# Fitting a minibinder to a GIY-YIG domain, side chain by side chain

A tryptophan, with the largest ring system of any amino acid, sits in a loop between helices of our target, a GIY-YIG domain-containing protein from Bacteroidota. The surface around it mixes phenylalanines and leucines with lysines and other polar groups. What should a 77-residue minibinder offer such a surface?

The target sequence: MKFYYVYILKCSDGLTNTGITNDISRRLEEHQKGLNKSSFTYKRRPVELIFHQEFNDVKQAIYFEKKVKKWSAKKKYALANGNFDLIQILAECRNASHSNFKPEY

The starting binder: QRELERFIEEQVRRMERVPADDPFSRDLFRRFRERRARGESLEAALRAMLARLESGPPHAFTPFLQTQARRYLRLLQ

Every structure here is computed, and every binding outcome is inferred from those structures rather than measured. Each mutant is made from, and compared with, the best design so far, which we call the working design.

## 1. R17H

The predicted effect of R17H is an increase in binding. The starting design has no reliable placement on the target, whereas the new histidine in binder helix 1 hydrogen-bonds to target D85 and rests against D85 and Q88. A compact polar ring may settle there more easily than a long arginine, though there is no earlier pose to compare. R17H is kept.

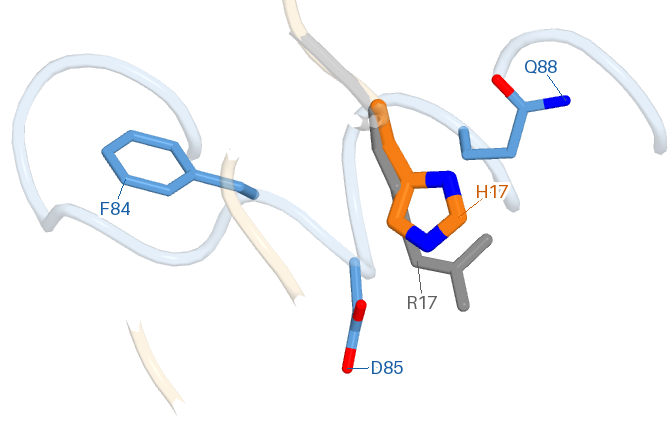
R17H beside target F84, D85 and Q88, with the old side chain in gray, the new one in orange and target residues in blue. Each close-up shows one of several predicted models, with close polar atoms joined by dashes; the text follows the consensus of the predictions, so the two can differ.

## 2. P19L, P63V and T67D

The P19L, P63V and T67D mutant looks like a large improvement in predicted binding. In helix 1, L19 reaches target W71, where proline had no steady contact. In helix 4, V63 keeps target F55 but gives up proline's contacts with Q53 and Q60, while D67 preserves threonine's hydrogen bond to target Q53.

The binder shifts: its V18 meets target W71 and A78, its D21 forms a salt bridge with target K75, and its R14 and M15 leave target F84. Removing prolines may relax the helices, but no single change can take the credit. All three carry forward.

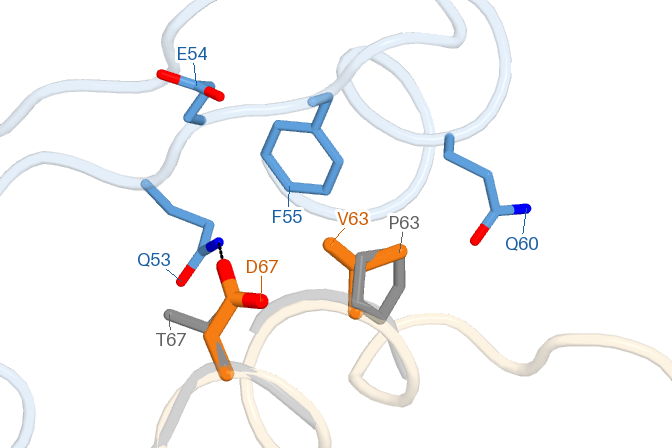
P63V and T67D near target Q53, F55 and Q60, with the old binder laid onto the new pose.

## 3. Q11Y and F61V

With Q11Y and F61V, the modelled interaction loses strength against the working design. Binder Q11 only grazed target G82; tyrosine lies against L79, N81 and G82 and hydrogen-bonds to the L79 backbone. Binder F61, however, spanned target F64, K67 and W71, and valine reaches only K67. The pose moves, breaking the salt bridge to target K75. The losses plausibly outweigh the gains, and neither change stays.

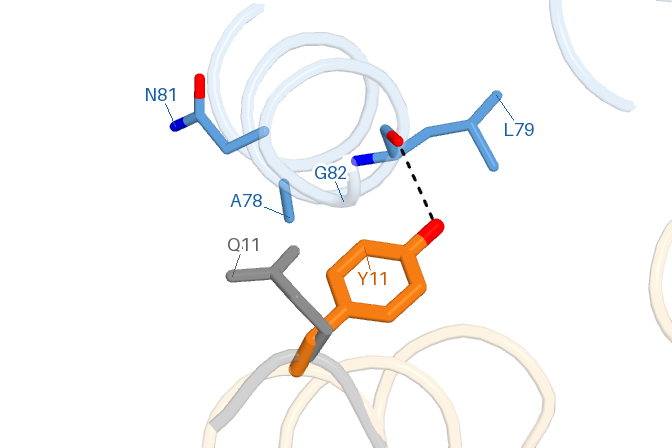
Q11Y near target L79, N81 and G82, with the old binder laid onto the new pose.

## 4. L4I and V18L

Owing to L4I and V18L, the complex is predicted to strengthen. Binder position 4 has no lasting target contact either way. Binder L18 retains valine's contacts with target W71, K75 and L79, including a backbone hydrogen bond to K75, but drops A78. Leucine may fill this greasy patch better, and it favors helices more than valine does, though the changes are not tested separately. Both join the working design.

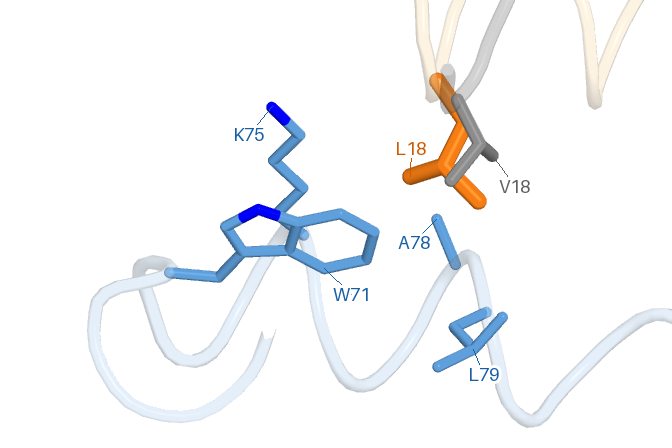
V18L among target W71, K75, A78 and L79.

## 5. E34A

Given E34A, the mutant is expected to roughly equal the working design in binding. Neither side chain at this helix 2 position engages the target. Elsewhere, binder L75 loses touch with target L86 at no apparent cost. The working design keeps E34.

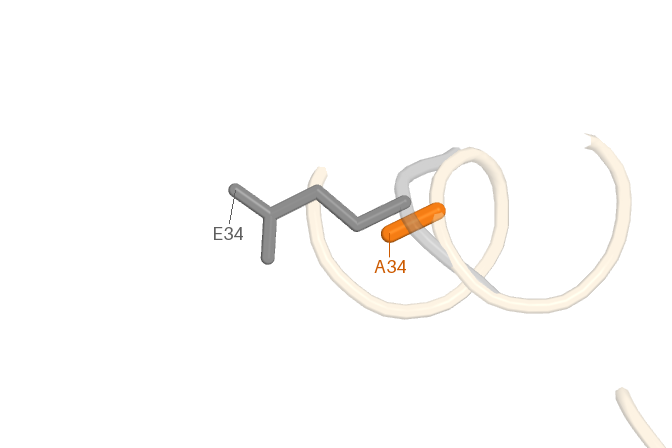
E34A, with no target residue close enough to draw.

## 6. F24A

With F24A applied, predicted binding is more or less maintained. This helix 2 position has no steady target contact before or after, which probably explains why so large a ring can go unmissed. The change is not adopted.

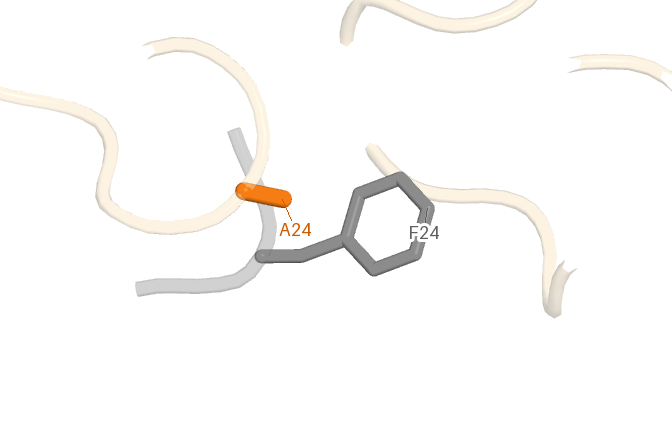
F24A, with no target residue near enough to appear.

## 7. L18F and F61Y

For L18F and F61Y, the prediction is a large decrease in binding. Binder F18 holds its backbone hydrogen bond to target K75, but lies against A78, L79 and F84, away from W71. Binder Y61 touches the same target residues as before: F64, K67 and W71. Extra bulk at 18 or a poorly accommodated hydroxyl at 61 could be responsible. Both changes are dropped.

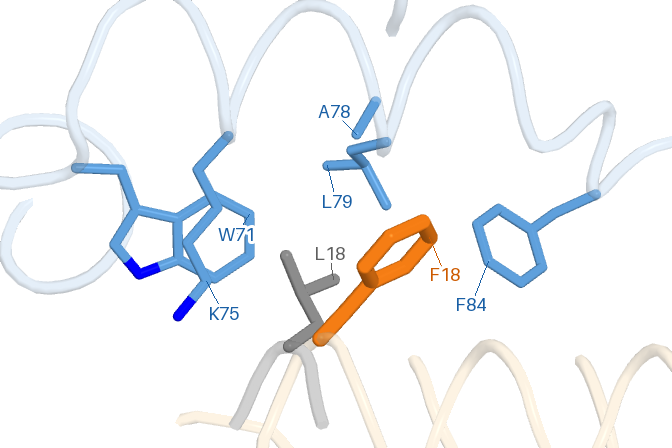
L18F among target W71, K75, A78, L79 and F84.

## 8. F7R, H17N and V63G

Honestly, the F7R, H17N and V63G mutant looks like a big step backward in predicted binding. Binder F7 lay against target D85, L86 and I89; arginine keeps I89 and adds a salt bridge to E92. Binder H17 has no steady contact by now, and neither does asparagine. Binder G63 makes a backbone hydrogen bond to target Q60 but abandons F55.

The new polar links may not repay the lost hydrophobic packing, and glycine could also loosen helix 4. None of the changes is kept.

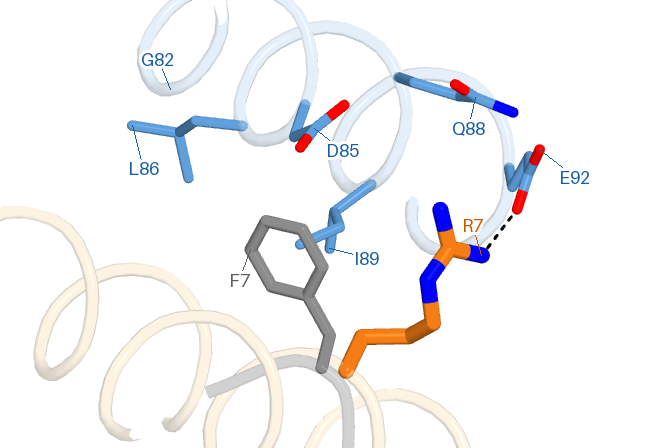
F7R near target D85, L86, I89 and E92.

## 9. V63A

The V63A mutant's computed interaction is weaker than the working design's. Valine now touches target F55 and Q60, while alanine reaches only F55. Since alanine is an excellent helix former, lost packing is the likelier explanation. V63 stays.

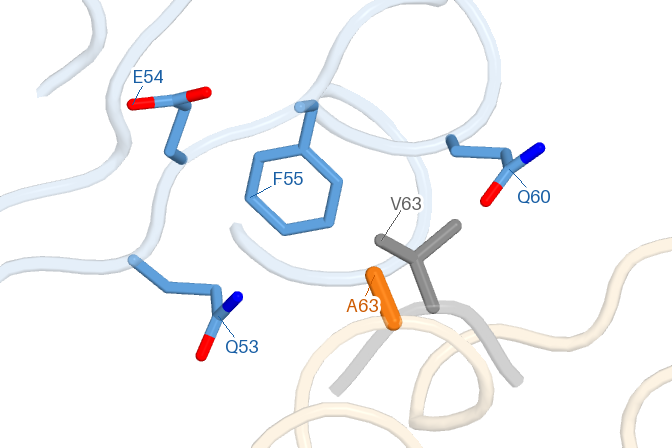
V63A beside target F55 and Q60.

## 10. R71F

Owing to R71F, the modelled complex strengthens. This helix 4 arginine hydrogen-bonded to target N83 and leaned on L86. Phenylalanine keeps only L86, for which a nonpolar ring is plausibly the better partner.

The binder also resettles. Its Q11 hydrogen-bonds to the backbone of target G82 and N83, and its M15 meets target F84, while its F7 leaves target L86 and I89. The benefit may come partly from this new seating. R71F carries forward.

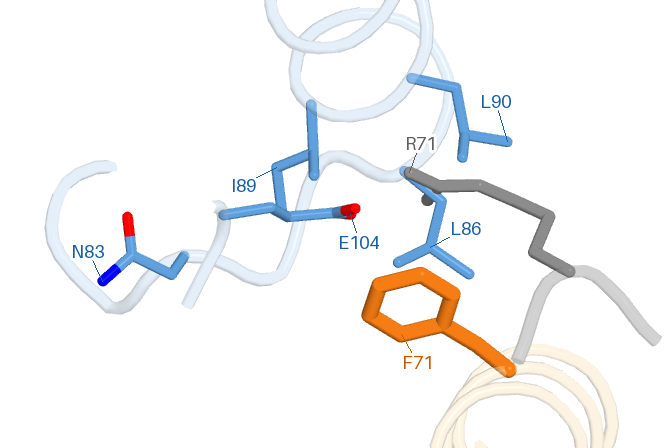
R71F near target N83, L86, I89 and L90.

## 11. M15Y

Given M15Y, the mutant is expected to fall far short of the working design. Methionine rested on target F84, whereas tyrosine merely brushes L79, G82 and N83. As the pose shifts, binder F64 and Q68 also lose contacts with target F84. A rigid ring seems unable to fit where methionine does, so M15 remains.

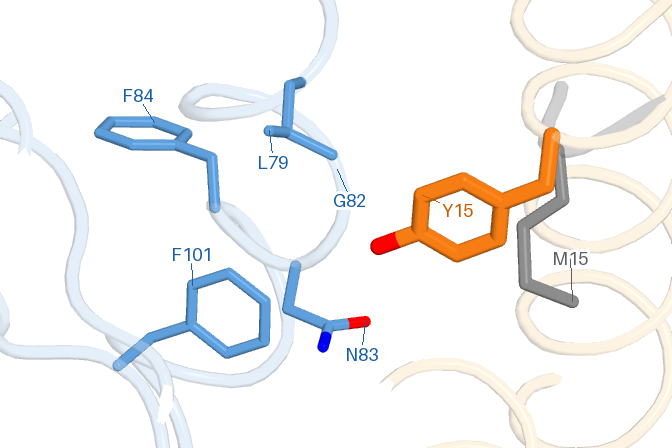
M15Y near target L79, G82, N83 and F84.

## 12. E3K

With E3K applied, predicted binding is reduced. Glutamate had no regular partner on the target, and lysine gains a salt bridge to target E92. But the binder moves, bringing its F7 back to target D85, L86 and I89 and taking its M15 and F64 off target F84. The new charge pair may draw it out of a better position. E3K is set aside.

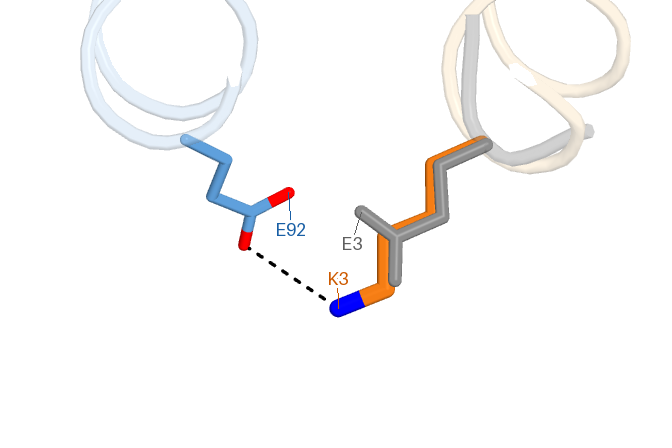
E3K and target E92, with the old binder laid onto the new pose.

## 13. V63Q and F64H

The computed result of V63Q and F64H is a large decrease in binding. Binder V63 covered target F55 and Q60, and binder F64 nestled among target Q53, F64, L79 and F84. The mutant has no trustworthy pose, so its contacts are unknown. Making this hydrophobic face polar probably removes an anchor, though the blame cannot be divided. Neither change is kept.

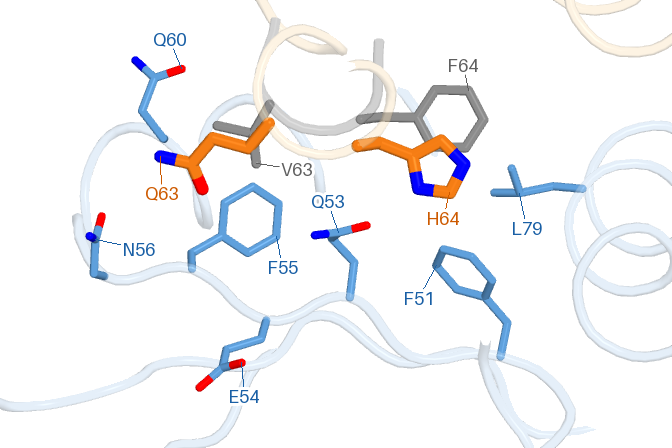
V63Q and F64H near target F51, Q53, F55, Q60 and L79.

## 14. L18F

On its own, L18F looks like a major step backward in the predictions. Phenylalanine touches target W71, K75, A78 and L79 just as leucine does, so local contacts do not explain the drop. Farther off, binder Q11 loses its hydrogen bonds to the target backbone, and binder Q68 leaves target L86. The ring may be too bulky to let the rest of the binder sit properly. L18 stays.

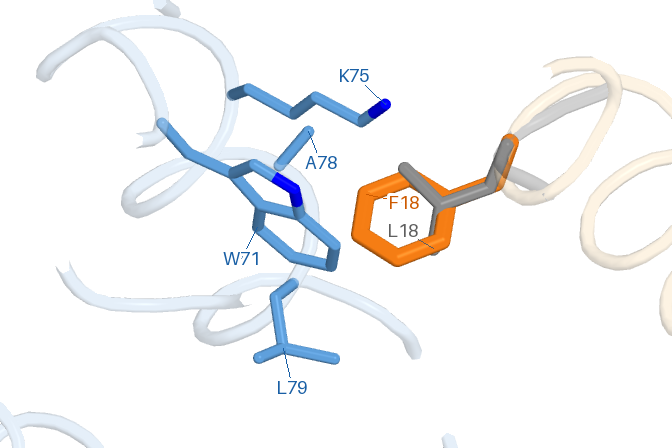
L18F among target W71, K75, A78 and L79, with the old binder laid onto the new pose.

## 15. R14T

The R14T mutant's predicted interaction loses a great deal of strength. Arginine lay against target F84, and threonine makes no lasting contact. The pose shifts, costing binder Q11 its hydrogen bonds and binder M15 its hold on target F84. Arginine's long chain and flat tip probably serve as packing surface that a short, branched residue cannot supply. R14 is retained.

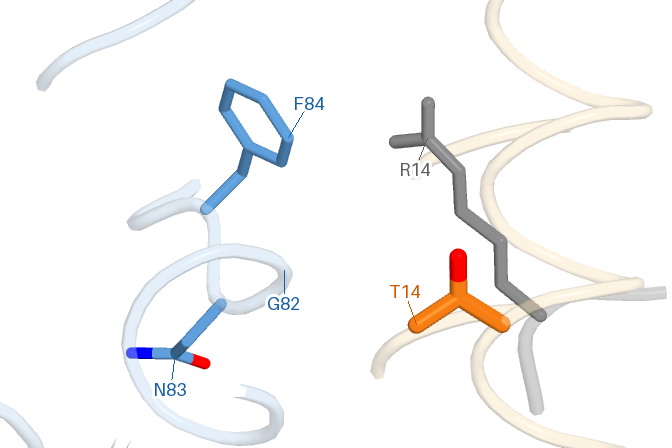
R14T beside target G82, N83 and F84.

## 16. D21G

Owing to D21G, the complex is predicted to weaken sharply. This loop aspartate formed the salt bridge to target K75, and glycine offers nothing in its place. Binder Q11 and M15 again lose their contacts as the pose moves. The missing charge is the likely cause, perhaps along with a floppier loop. D21 stays.

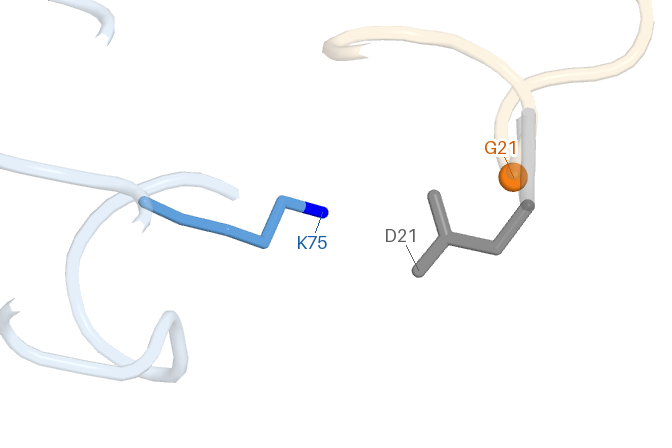
D21G and target K75.

## 17. E3F, L18E and D67E

Given E3F, L18E and D67E, binding is expected to fall far below that of the working design. Beforehand, binder E3 had no steady contact, L18 sat in the patch by target W71, and D67 hydrogen-bonded to target Q53. The mutant cannot be placed with confidence. A charge in the hydrophobic patch is the natural suspect, but it is not tested alone. All three changes are discarded.

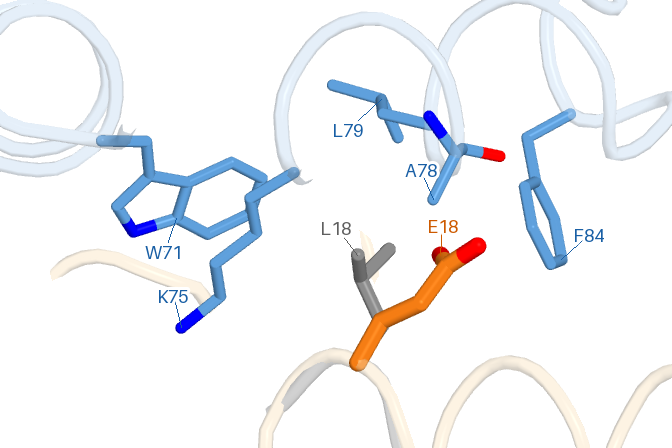
L18E near target W71, K75, A78 and L79, with the mutant laid onto the earlier design's pose.

## 18. M15L

With M15L applied, modelled binding is greatly reduced. Leucine fails to hold methionine's contact with target F84. In the shifted pose, binder F64 also leaves that ring and binder Q11 loses its hydrogen bonds. Taken with M15Y, this suggests that the position needs methionine's slender, flexible reach as well as its hydrophobicity. M15 is kept.

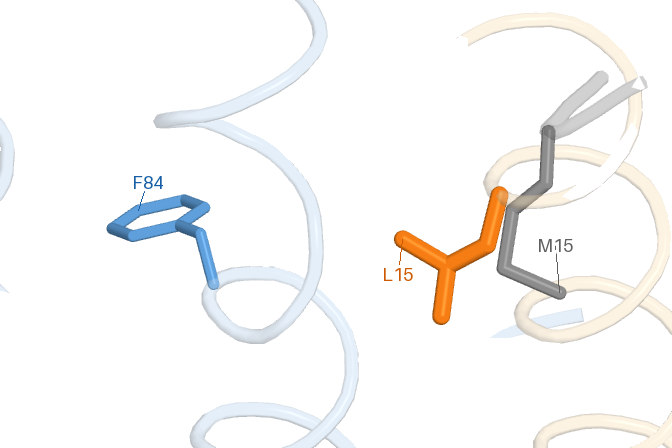
M15L beside target F84.

## 19. F7W and F61R

For F7W and F61R, predicted binding decreases steeply. Binder F7 has no steady contact in the working design, while binder F61 lies against target F64, K67 and W71. No dependable pose emerges for the mutant. Arginine would replace an aromatic ring with a positive charge next to target K67, a plausible problem, although the tryptophan may contribute too. Neither change is adopted.

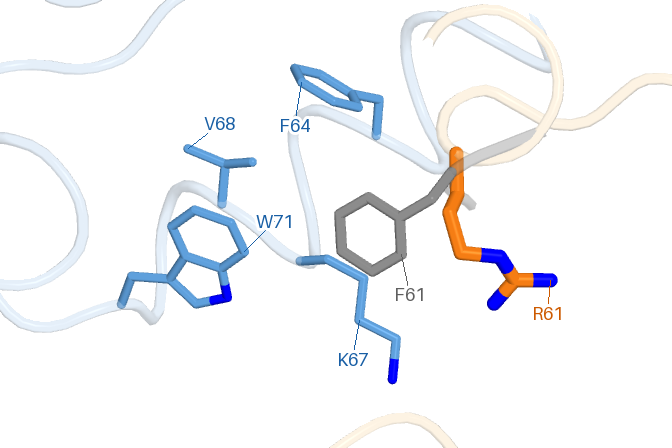
F61R near target F64, K67 and W71, with the mutant laid onto the earlier design's pose.

## What this target wants

The best design overall is mutant 10, which carries L4I, R17H, V18L, P19L, P63V, T67D and R71F. Its interface is confidently modelled, and it is predicted to bind far better than the start.

Its sequence: QREIERFIEEQVRRMEHLLADDPFSRDLFRRFRERRARGESLEAALRAMLARLESGPPHAFTVFLQDQARFYLRLLQ

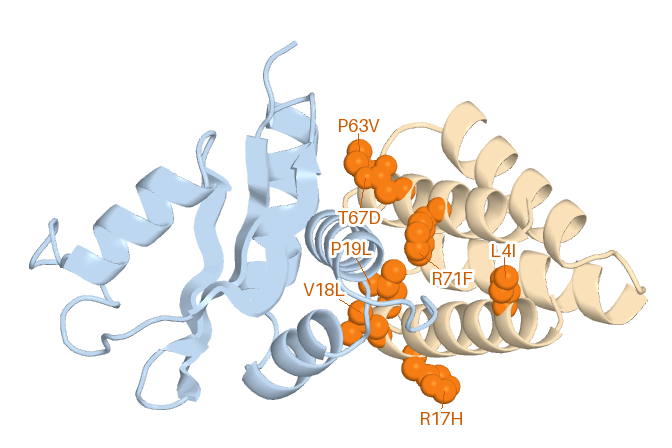
The whole final complex, with the target in pale blue, the binder in pale orange and side chains that differ from the start as orange spheres.

Around target W71, the predictions favor well-fitted hydrophobic side chains: leucines at binder positions 18 and 19 and phenylalanine at 61, although 19 and 61 are only changed alongside other positions. Nearby, they favor aspartate at binder position 21 to pair with target K75.

Around target F84, they favor long, flexible side chains, namely binder R14 and M15. Binder F64 and Q68 meet the same ring, while binder Q11 hydrogen-bonds to the neighboring target backbone. Along binder helix 4, valine at 63 suits target F55 and Q60, aspartate at 67 supplies a hydrogen bond with target Q53, and phenylalanine at 71 suits target L86. Binder positions 24 and 34 lie off the interface and tolerate alanine.

The predictions argue against phenylalanine at binder position 18, leucine or tyrosine at 15, and shorter side chains at 14, 21 or 63. Less directly, they warn against polar or charged replacements at 18, 61 and 64. They also disfavor gaining a salt bridge at the rim, as E3K does, when it comes with lost packing around target F84.